Designing a minibinder against a YCII-related domain

The starting binder covers a patch of helices and loops, with both nonpolar and charged side chains, on a YCII-related domain-containing protein from unclassified Chloroflexota.

Target sequence: MTDELPPGVAIETIFVVEATYGPDAAERRRPVRAEHLARIARLRDEGIVLEAGGYLDFSTALMLVRAPDADAALALFADDVYLRTGVWTELRARPLGRVVRG

Starting 92-residue minibinder: DDDDDEDGLLRLDPEDLSAAEIEQAIDRLIGKFRRMVEFLRELNGDGPDDEIVRRYRRAWVNYFKLKFPRFPDDGQAEVLDRFERRFYSIDQ

The two are predicted to dock like this:
């Protein structure tokens, strides 16, 4: 199949970065949350982060990012204060086909 | 390259890598960073300013340290210094 798309529709390959929240994340993030959110805002302004958020049960955070590969997506968050301080305990990245207007 | 290792050296335990294999892994990470800079230029048209590139370079250095946390002491500082210098020269 040629994978031809309807007019006005395109698929953009992006990456979903999942971060596992560690124990007591709501409490532990308090002293570093402003720094983390400022970094996310900068990445959004740069066109790198499309969406970012966390499940309200404090299981997982998600960052939808533009990156050329999974290593680049992980590298974007390898220096995040949440990872350095244990608010997050693990990062994973998976490719996602994002439906967009073409 | 044929038989696409898909960055196979980057998945191996660093303790199992020879000095030559570590250098090869460094070259692969530098190549990925170059691709990231090109990607940013495609995304923004004119490319990112120097501050943005410096931040991503730092992130990639930290990512490298996470993947290769152990070196012989006499080699570690030299390898990290070469790695960082090569990253800072990419815009040249």
């Amino acid at each position: 199949m040629t994978d031809e798309l309807p007019p006005g529709v395109a698929i953009e390959t992006i990456f979903v970065v999942e971060a596992t929240y560690g124990p007591d994340a709501a409490e532990r993030r308090r002293p570093v949350r402003a720094e983390h959110l400022a970094r996310i805002a900068r990445l959004r302004d740069e066109g790198i982060v499309l969406e970012a958020g966390g499940y309200l049960d404090f299981s997982t955070a998600l960052m939808l990012v533009r990156a050329p590969d999974a290593d680049a997506a992980l590298a974007l968050f390898a220096d995040d204060v949440y990872l350095r301080t244990g608010v997050w305990t693990e990062l994973r990245a998976r490719p996602l086909g994002r439906v967009v207007r073409g | 390259d044929d038989d696409d290792d898909e960055d196979g050296l980057l998945r191996l335990d660093p303790e199992d890598l020879s000095a030559a294999e570590i250098e090869q892994a460094i070259d692969r990470l530098i190549g990925k960073f170059r691709r990231m800079v090109e990607f940013l230029r495609e995304l923004n048209g004119d490319g990112p300013d120097d501050e943005i590139v410096r931040r991503y370079r730092r992130a990639w250095v930290n990512y490298f340290k996470l993947k290769f946390p152990r070196f012989p002491d006499d080699g570690q500082a030299e390898v990290l210094d070469r790695f960082e210098r090569r990253f800072y020269s990419i815009d040249q």

All structures and outcomes here come from computational prediction rather than measurement. Each design makes one change to the template, the best binder so far, and only improvements carry forward.

1. Binder Lys32, in helix 1, forms salt bridges with target Asp69 and Asp71. What happens to affinity with Lys32Arg? Predicted affinity falls, and the binder can no longer be placed reliably. Arginine keeps the charge, so its broader tip may fit less well.

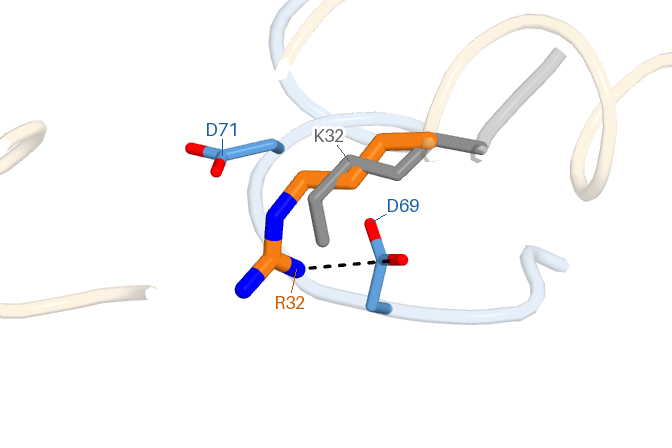
Lys32Arg, with the old side chain gray, the new one orange, and target Asp69 and Asp71 blue. Throughout, dashed lines are the polar contacts of just the one model drawn; the text counts only contacts that most of the models share.

2. Binder Phe39, in helix 1, rests against the target loop at Arg66, Ala67 and Pro68. Does Phe39Lys outperform the template? No, it is predicted to underperform. Its docking is uncertain, perhaps because a flexible, charged chain cannot replace a flat ring.

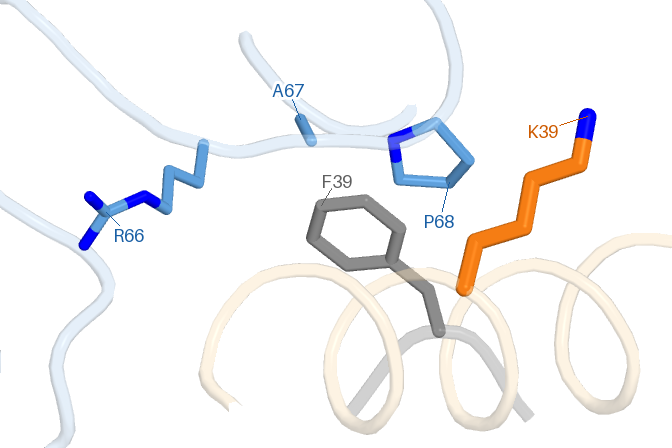
Phe39Lys laid onto the earlier pose, with target Arg66, Ala67 and Pro68.

3. Binder Leu66, in helix 2, touches target Ala78. Is Leu66Gln bad news for binding? Yes, the prediction is unfavorable. No dependable arrangement emerges, and a polar amide is plausibly a poor partner for alanine's methyl group.

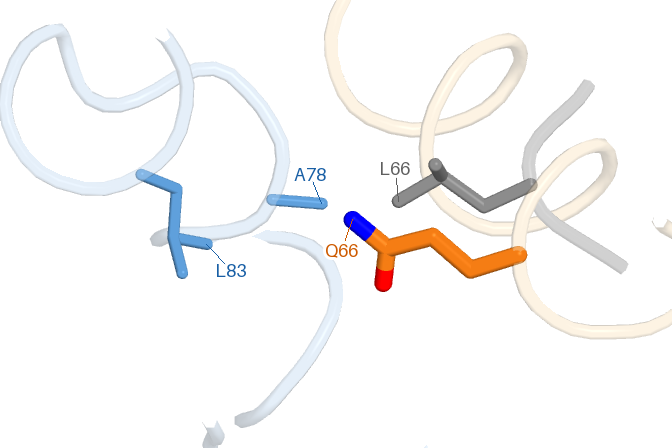
Leu66Gln with target Ala78 and Leu83.

4. Binder Trp60, in helix 2, lies across target Asp71, Ala72 and Ala75. Would Trp60Met make the binder better? Probably not; predicted binding is worse. The binder's position becomes uncertain, suggesting that these small alanines need a broad ring to cover them.

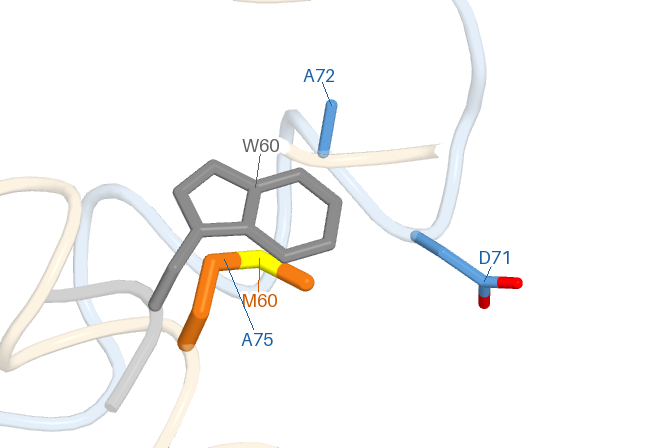
Trp60Met with target Asp71, Ala72 and Ala75.

5. Binder Leu10, in the N-terminal loop, only grazes target Asp71. Does Leu10Arg leave binding intact? Yes, and predicted binding improves, making this the template. Arg10 has no consistent partner, and binder Lys32 loses its salt bridge to target Asp69. The contacts do not explain the gain, though positive charge may suit this acidic neighborhood.

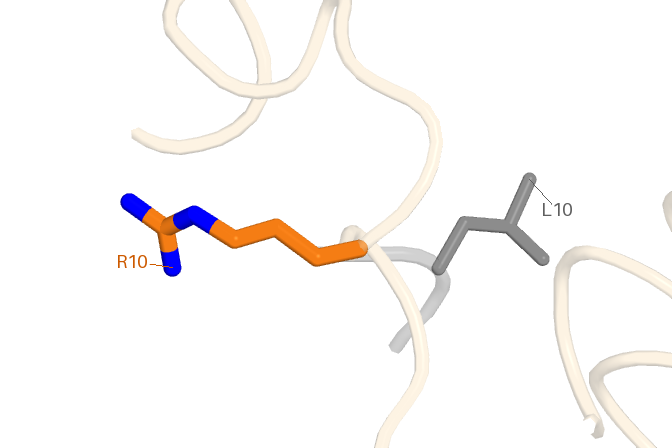
Leu10Arg, with the old binder laid onto the new pose.

6. Binder loop residue Asp7 now touches target Ala93, and their backbones share a hydrogen bond. What would you anticipate from Asp7Glu? An improvement is predicted, and the change joins the template. Glu7 makes no lasting contact, but binder Leu9 gains target Arg92 and Arg94, and binder Arg10 gains target Ala70. The benefit may come from the loop settling differently.

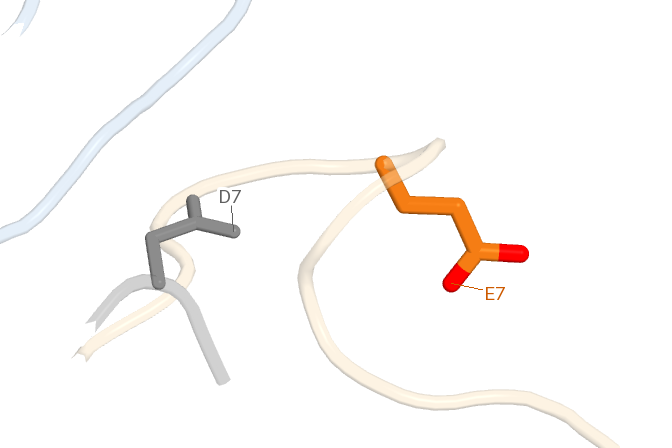
Asp7Glu, with the old binder laid onto the new pose.

7. Binder loop residue Gly8 brushes target Ala93, Arg94 and Pro95. How does affinity respond to Gly8Ala? Predicted affinity falls sharply. Ala8 finds no stable partner, binder Leu9 leaves target Arg92, and binder Arg10 loses target Ala70 and a salt bridge to Asp71. The loop probably needs glycine's backbone freedom.

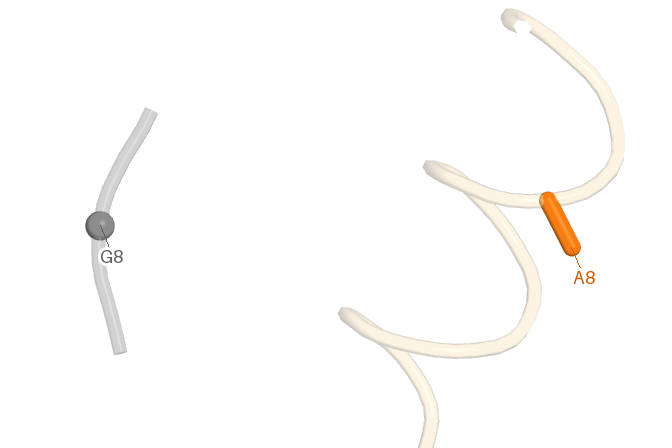
Gly8Ala, with the old binder laid onto the new pose.

8. Binder Leu66 still sits against target Ala78. Is it fair to say that Leu66Lys beats the template? No, it is predicted to do far worse, with no reliable docking. As with glutamine, a polar tip seems ill suited to this nonpolar contact.

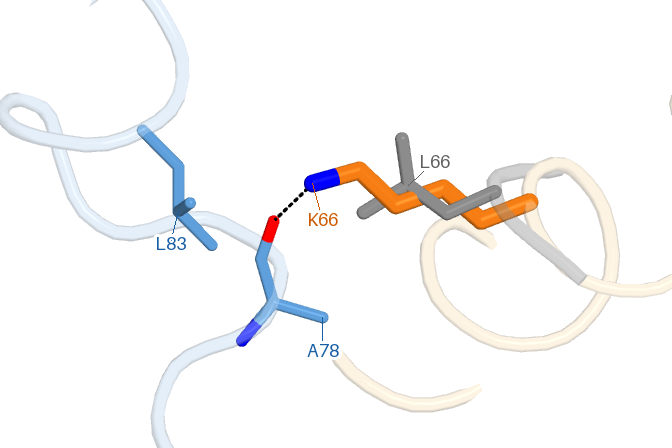
Leu66Lys with target Ala78 and Leu83.

9. Binder Met36, in helix 1, nestles against target Pro68, Ala72 and Leu76. Is Met36Phe bad news? No, it is good news for predicted binding and enters the template. Phe36 keeps those partners, binder Leu43 reaches target Gly47, and binder Ile52 reaches target Glu46, although binder Trp60 leaves target Asp71. The rigid ring likely fills this hydrophobic patch better.

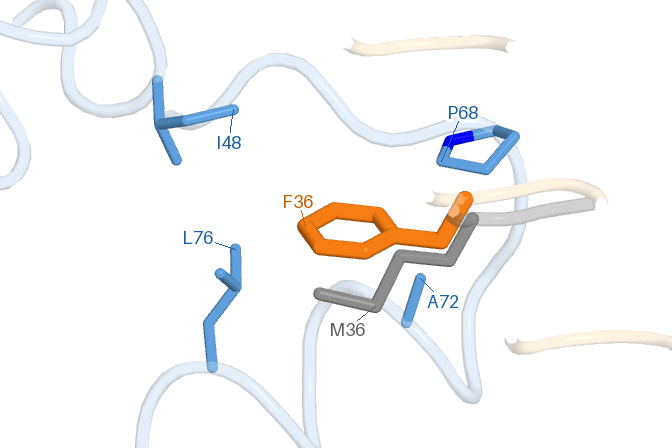
Met36Phe with target Ile48, Pro68, Ala72 and Leu76.

10. Binder Asn62, in helix 2, touches target Ala78 and hydrogen-bonds to its backbone. Would Asn62Arg improve the binder? Probably not; predicted binding is about the same, so Asn62 stays. Arginine touches target Ala78 and Asp79 without that hydrogen bond, possibly an even trade.

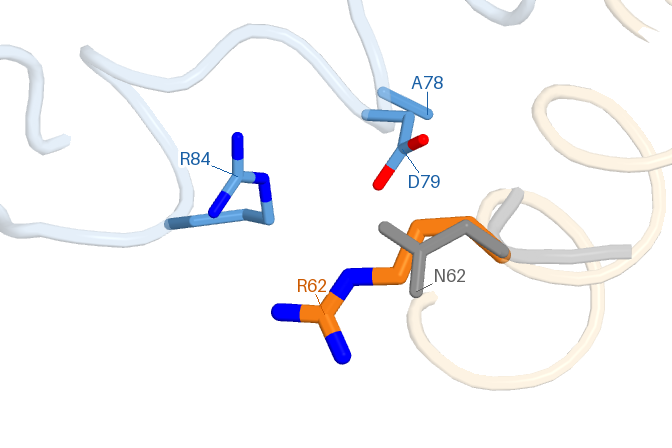
Asn62Arg with target Ala78, Asp79 and Arg84.

11. Binder Arg55, in helix 2, forms a salt bridge with target Glu46 near the like-charged target Arg42. Does Arg55Gln leave binding intact? No, it severely impairs predicted binding. Gln55 holds no regular contact, and binder Asn62 loses its packing against target Ala78. The salt bridge apparently outweighs any repulsion.

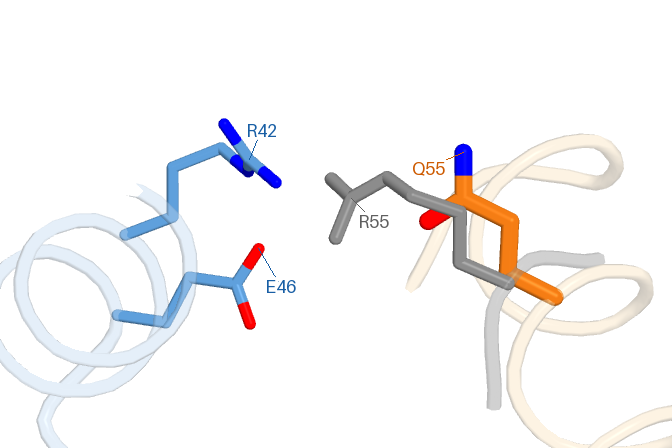
Arg55Gln with target Arg42 and Glu46.

12. Binder loop residue Arg11 pairs with target Glu90 and leans on target Arg92. What would you expect from Arg11Pro? A decline is predicted. Pro11 has no settled partner, the binder shifts, and its Leu9 and Arg10 lose packing while earlier loop residues gain some. Both the missing salt bridge and proline's rigidity could contribute.

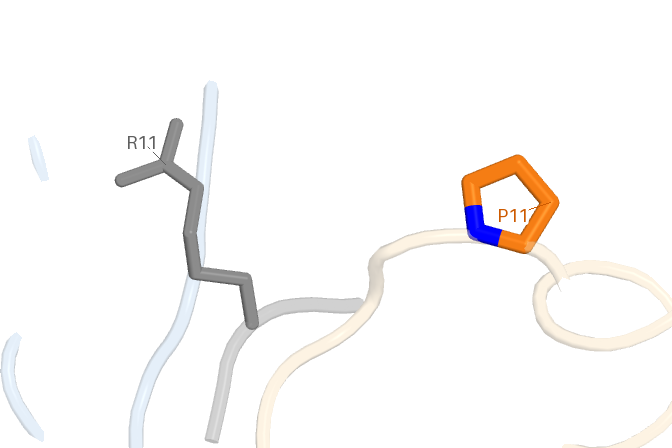
Arg11Pro, with the old binder laid onto the new pose.

13. Binder Phe36 covers target Pro68, Ala72 and Leu76. What happens to affinity with Phe36Ile? Computed affinity falls. Isoleucine keeps the first two partners but misses Leu76, suggesting that reach matters as well as hydrophobicity.

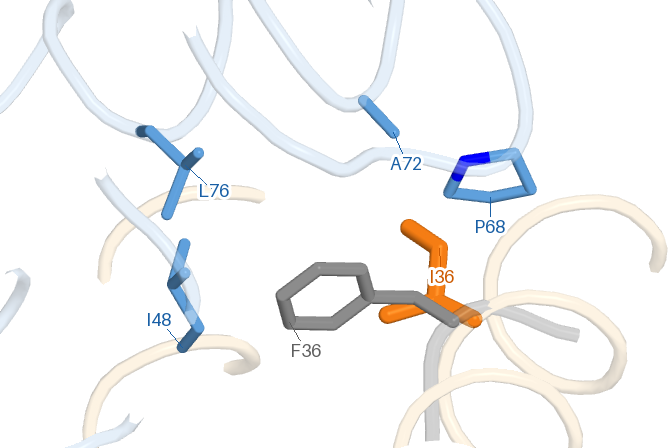
Phe36Ile with target Ile48, Pro68, Ala72 and Leu76.

14. Binder Tyr56, in helix 2, contacts target Leu43 and Leu76 and hydrogen-bonds to target Glu46. Does Tyr56Leu outperform the template? No, its predicted binding is far weaker. Leucine merely skims target Leu76, and the binder shifts. Ring and hydroxyl probably both help, but this change removes them together.

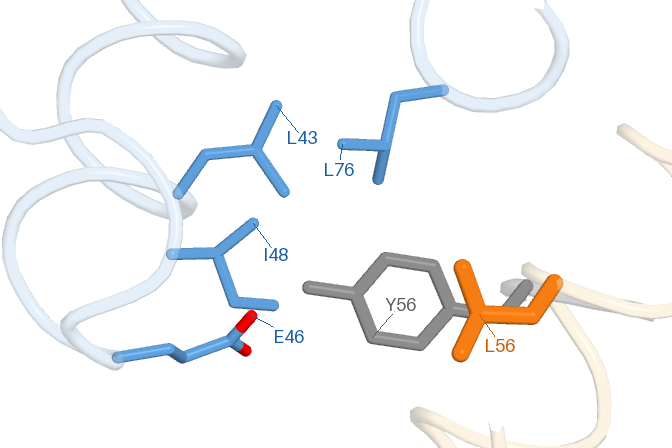
Tyr56Leu with target Leu43, Glu46, Ile48 and Leu76.

15. Binder Phe36 remains against target Pro68, Ala72 and Leu76. Is Phe36Ala bad news? Yes, modelled binding weakens. Alanine hardly reaches the first two and misses Leu76, while binder Tyr56 loses target Leu43 and its hydrogen bond to Glu46. A methyl group likely leaves the patch underfilled.

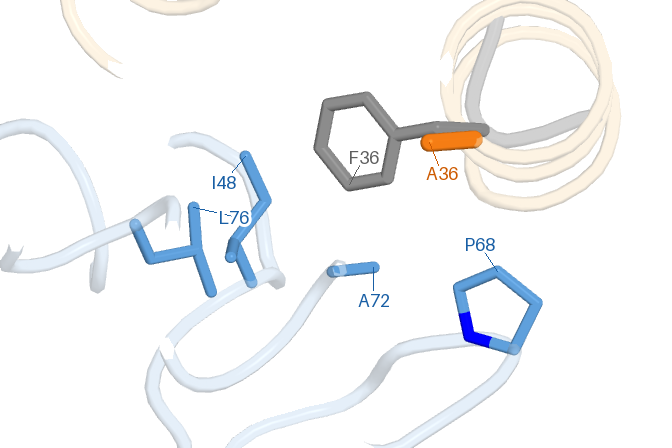
Phe36Ala with target Ile48, Pro68, Ala72 and Leu76.

16. Binder loop residue Glu7 lightly brushes target Pro95. Would Glu7Tyr make the binder better? Probably not; it looks worse in the prediction. Tyr7 lies along target Ala93, Arg94 and Pro95, with a backbone hydrogen bond to Ala93. However, binder Leu9 and Arg10 lose the packing gained with Glu7, which may be worth more.

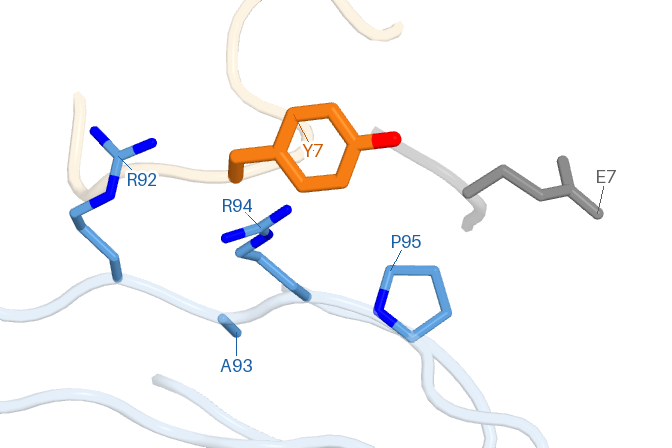
Glu7Tyr with target Arg92, Ala93, Arg94 and Pro95.

17. Binder Phe39 lies against target Arg66, Ala67 and Pro68. Does Phe39Tyr leave binding intact? Yes, predicted binding is essentially untouched, and the template keeps Phe39. Tyrosine retains those partners and adds a hydrogen bond to the backbone of target Ala67, so the shared ring seems to matter most.

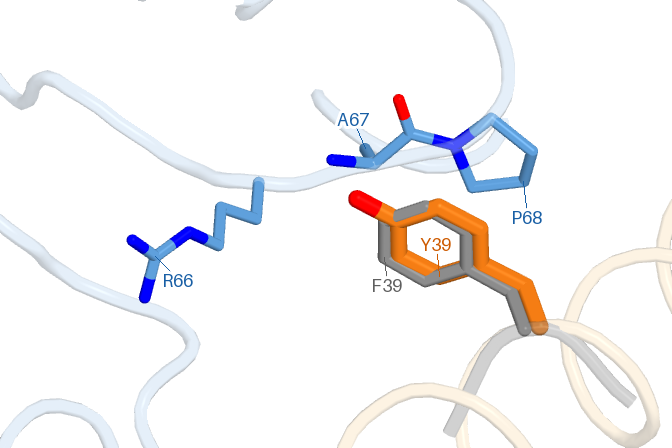
Phe39Tyr with target Arg66, Ala67 and Pro68.

18. With binder Phe39 on that same target loop, what would you anticipate from Phe39Leu? A steep decline is predicted. Leucine keeps target Arg66 and Ala67 but loses Pro68, and binder Arg10 loses its salt bridge to target Asp71. Aromatic rings pack well against proline, which may explain why tyrosine serves here while leucine and lysine do not.

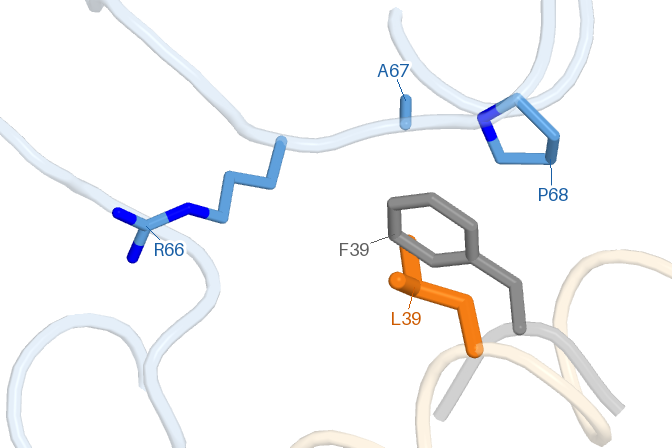
Phe39Leu with target Arg66, Ala67 and Pro68.

The best design combines Asp7Glu, Leu10Arg and Met36Phe. It is predicted to bind far better than the start, with a confidently modelled interface.

Final sequence: DDDDDEEGLRRLDPEDLSAAEIEQAIDRLIGKFRRFVEFLRELNGDGPDDEIVRRYRRAWVNYFKLKFPRFPDDGQAEVLDRFERRFYSIDQ

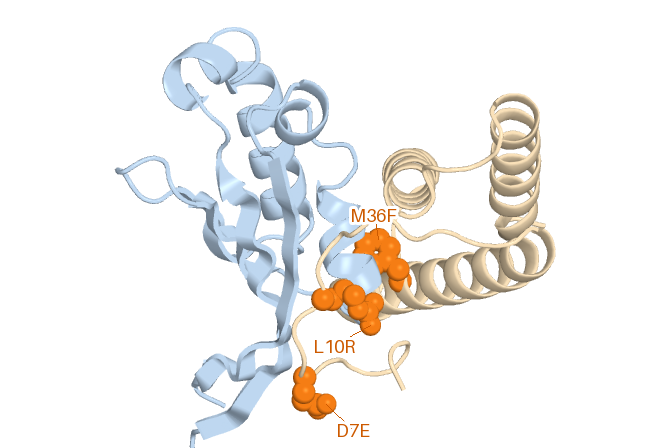
The final complex, with the target pale blue, the binder pale orange, and side chains that differ from the start as orange spheres.

On the binder's helices, the predictions favor an aromatic core: phenylalanine at 36 reaching target Leu76, phenylalanine or tyrosine at 39 against target Pro68, Tyr56 by target Leu43 and Glu46, and Trp60 over target Ala72 and Ala75. Binder Tyr63 also lies in the interface but is untested. Around this core, they favor binder Lys32 and Arg55 opposite target Asp71 and Glu46, and nonpolar Leu66 against target Ala78. Binder position 62 accepts asparagine or arginine.

In the binder's N-terminal loop, the predictions favor glutamate at 7, flexible glycine at 8, and arginines at 10 and 11 facing target Asp71 and Glu90. They argue against stiffening this loop, replacing core rings with nonaromatic side chains, removing the charge at 55, or putting a polar side chain at 66.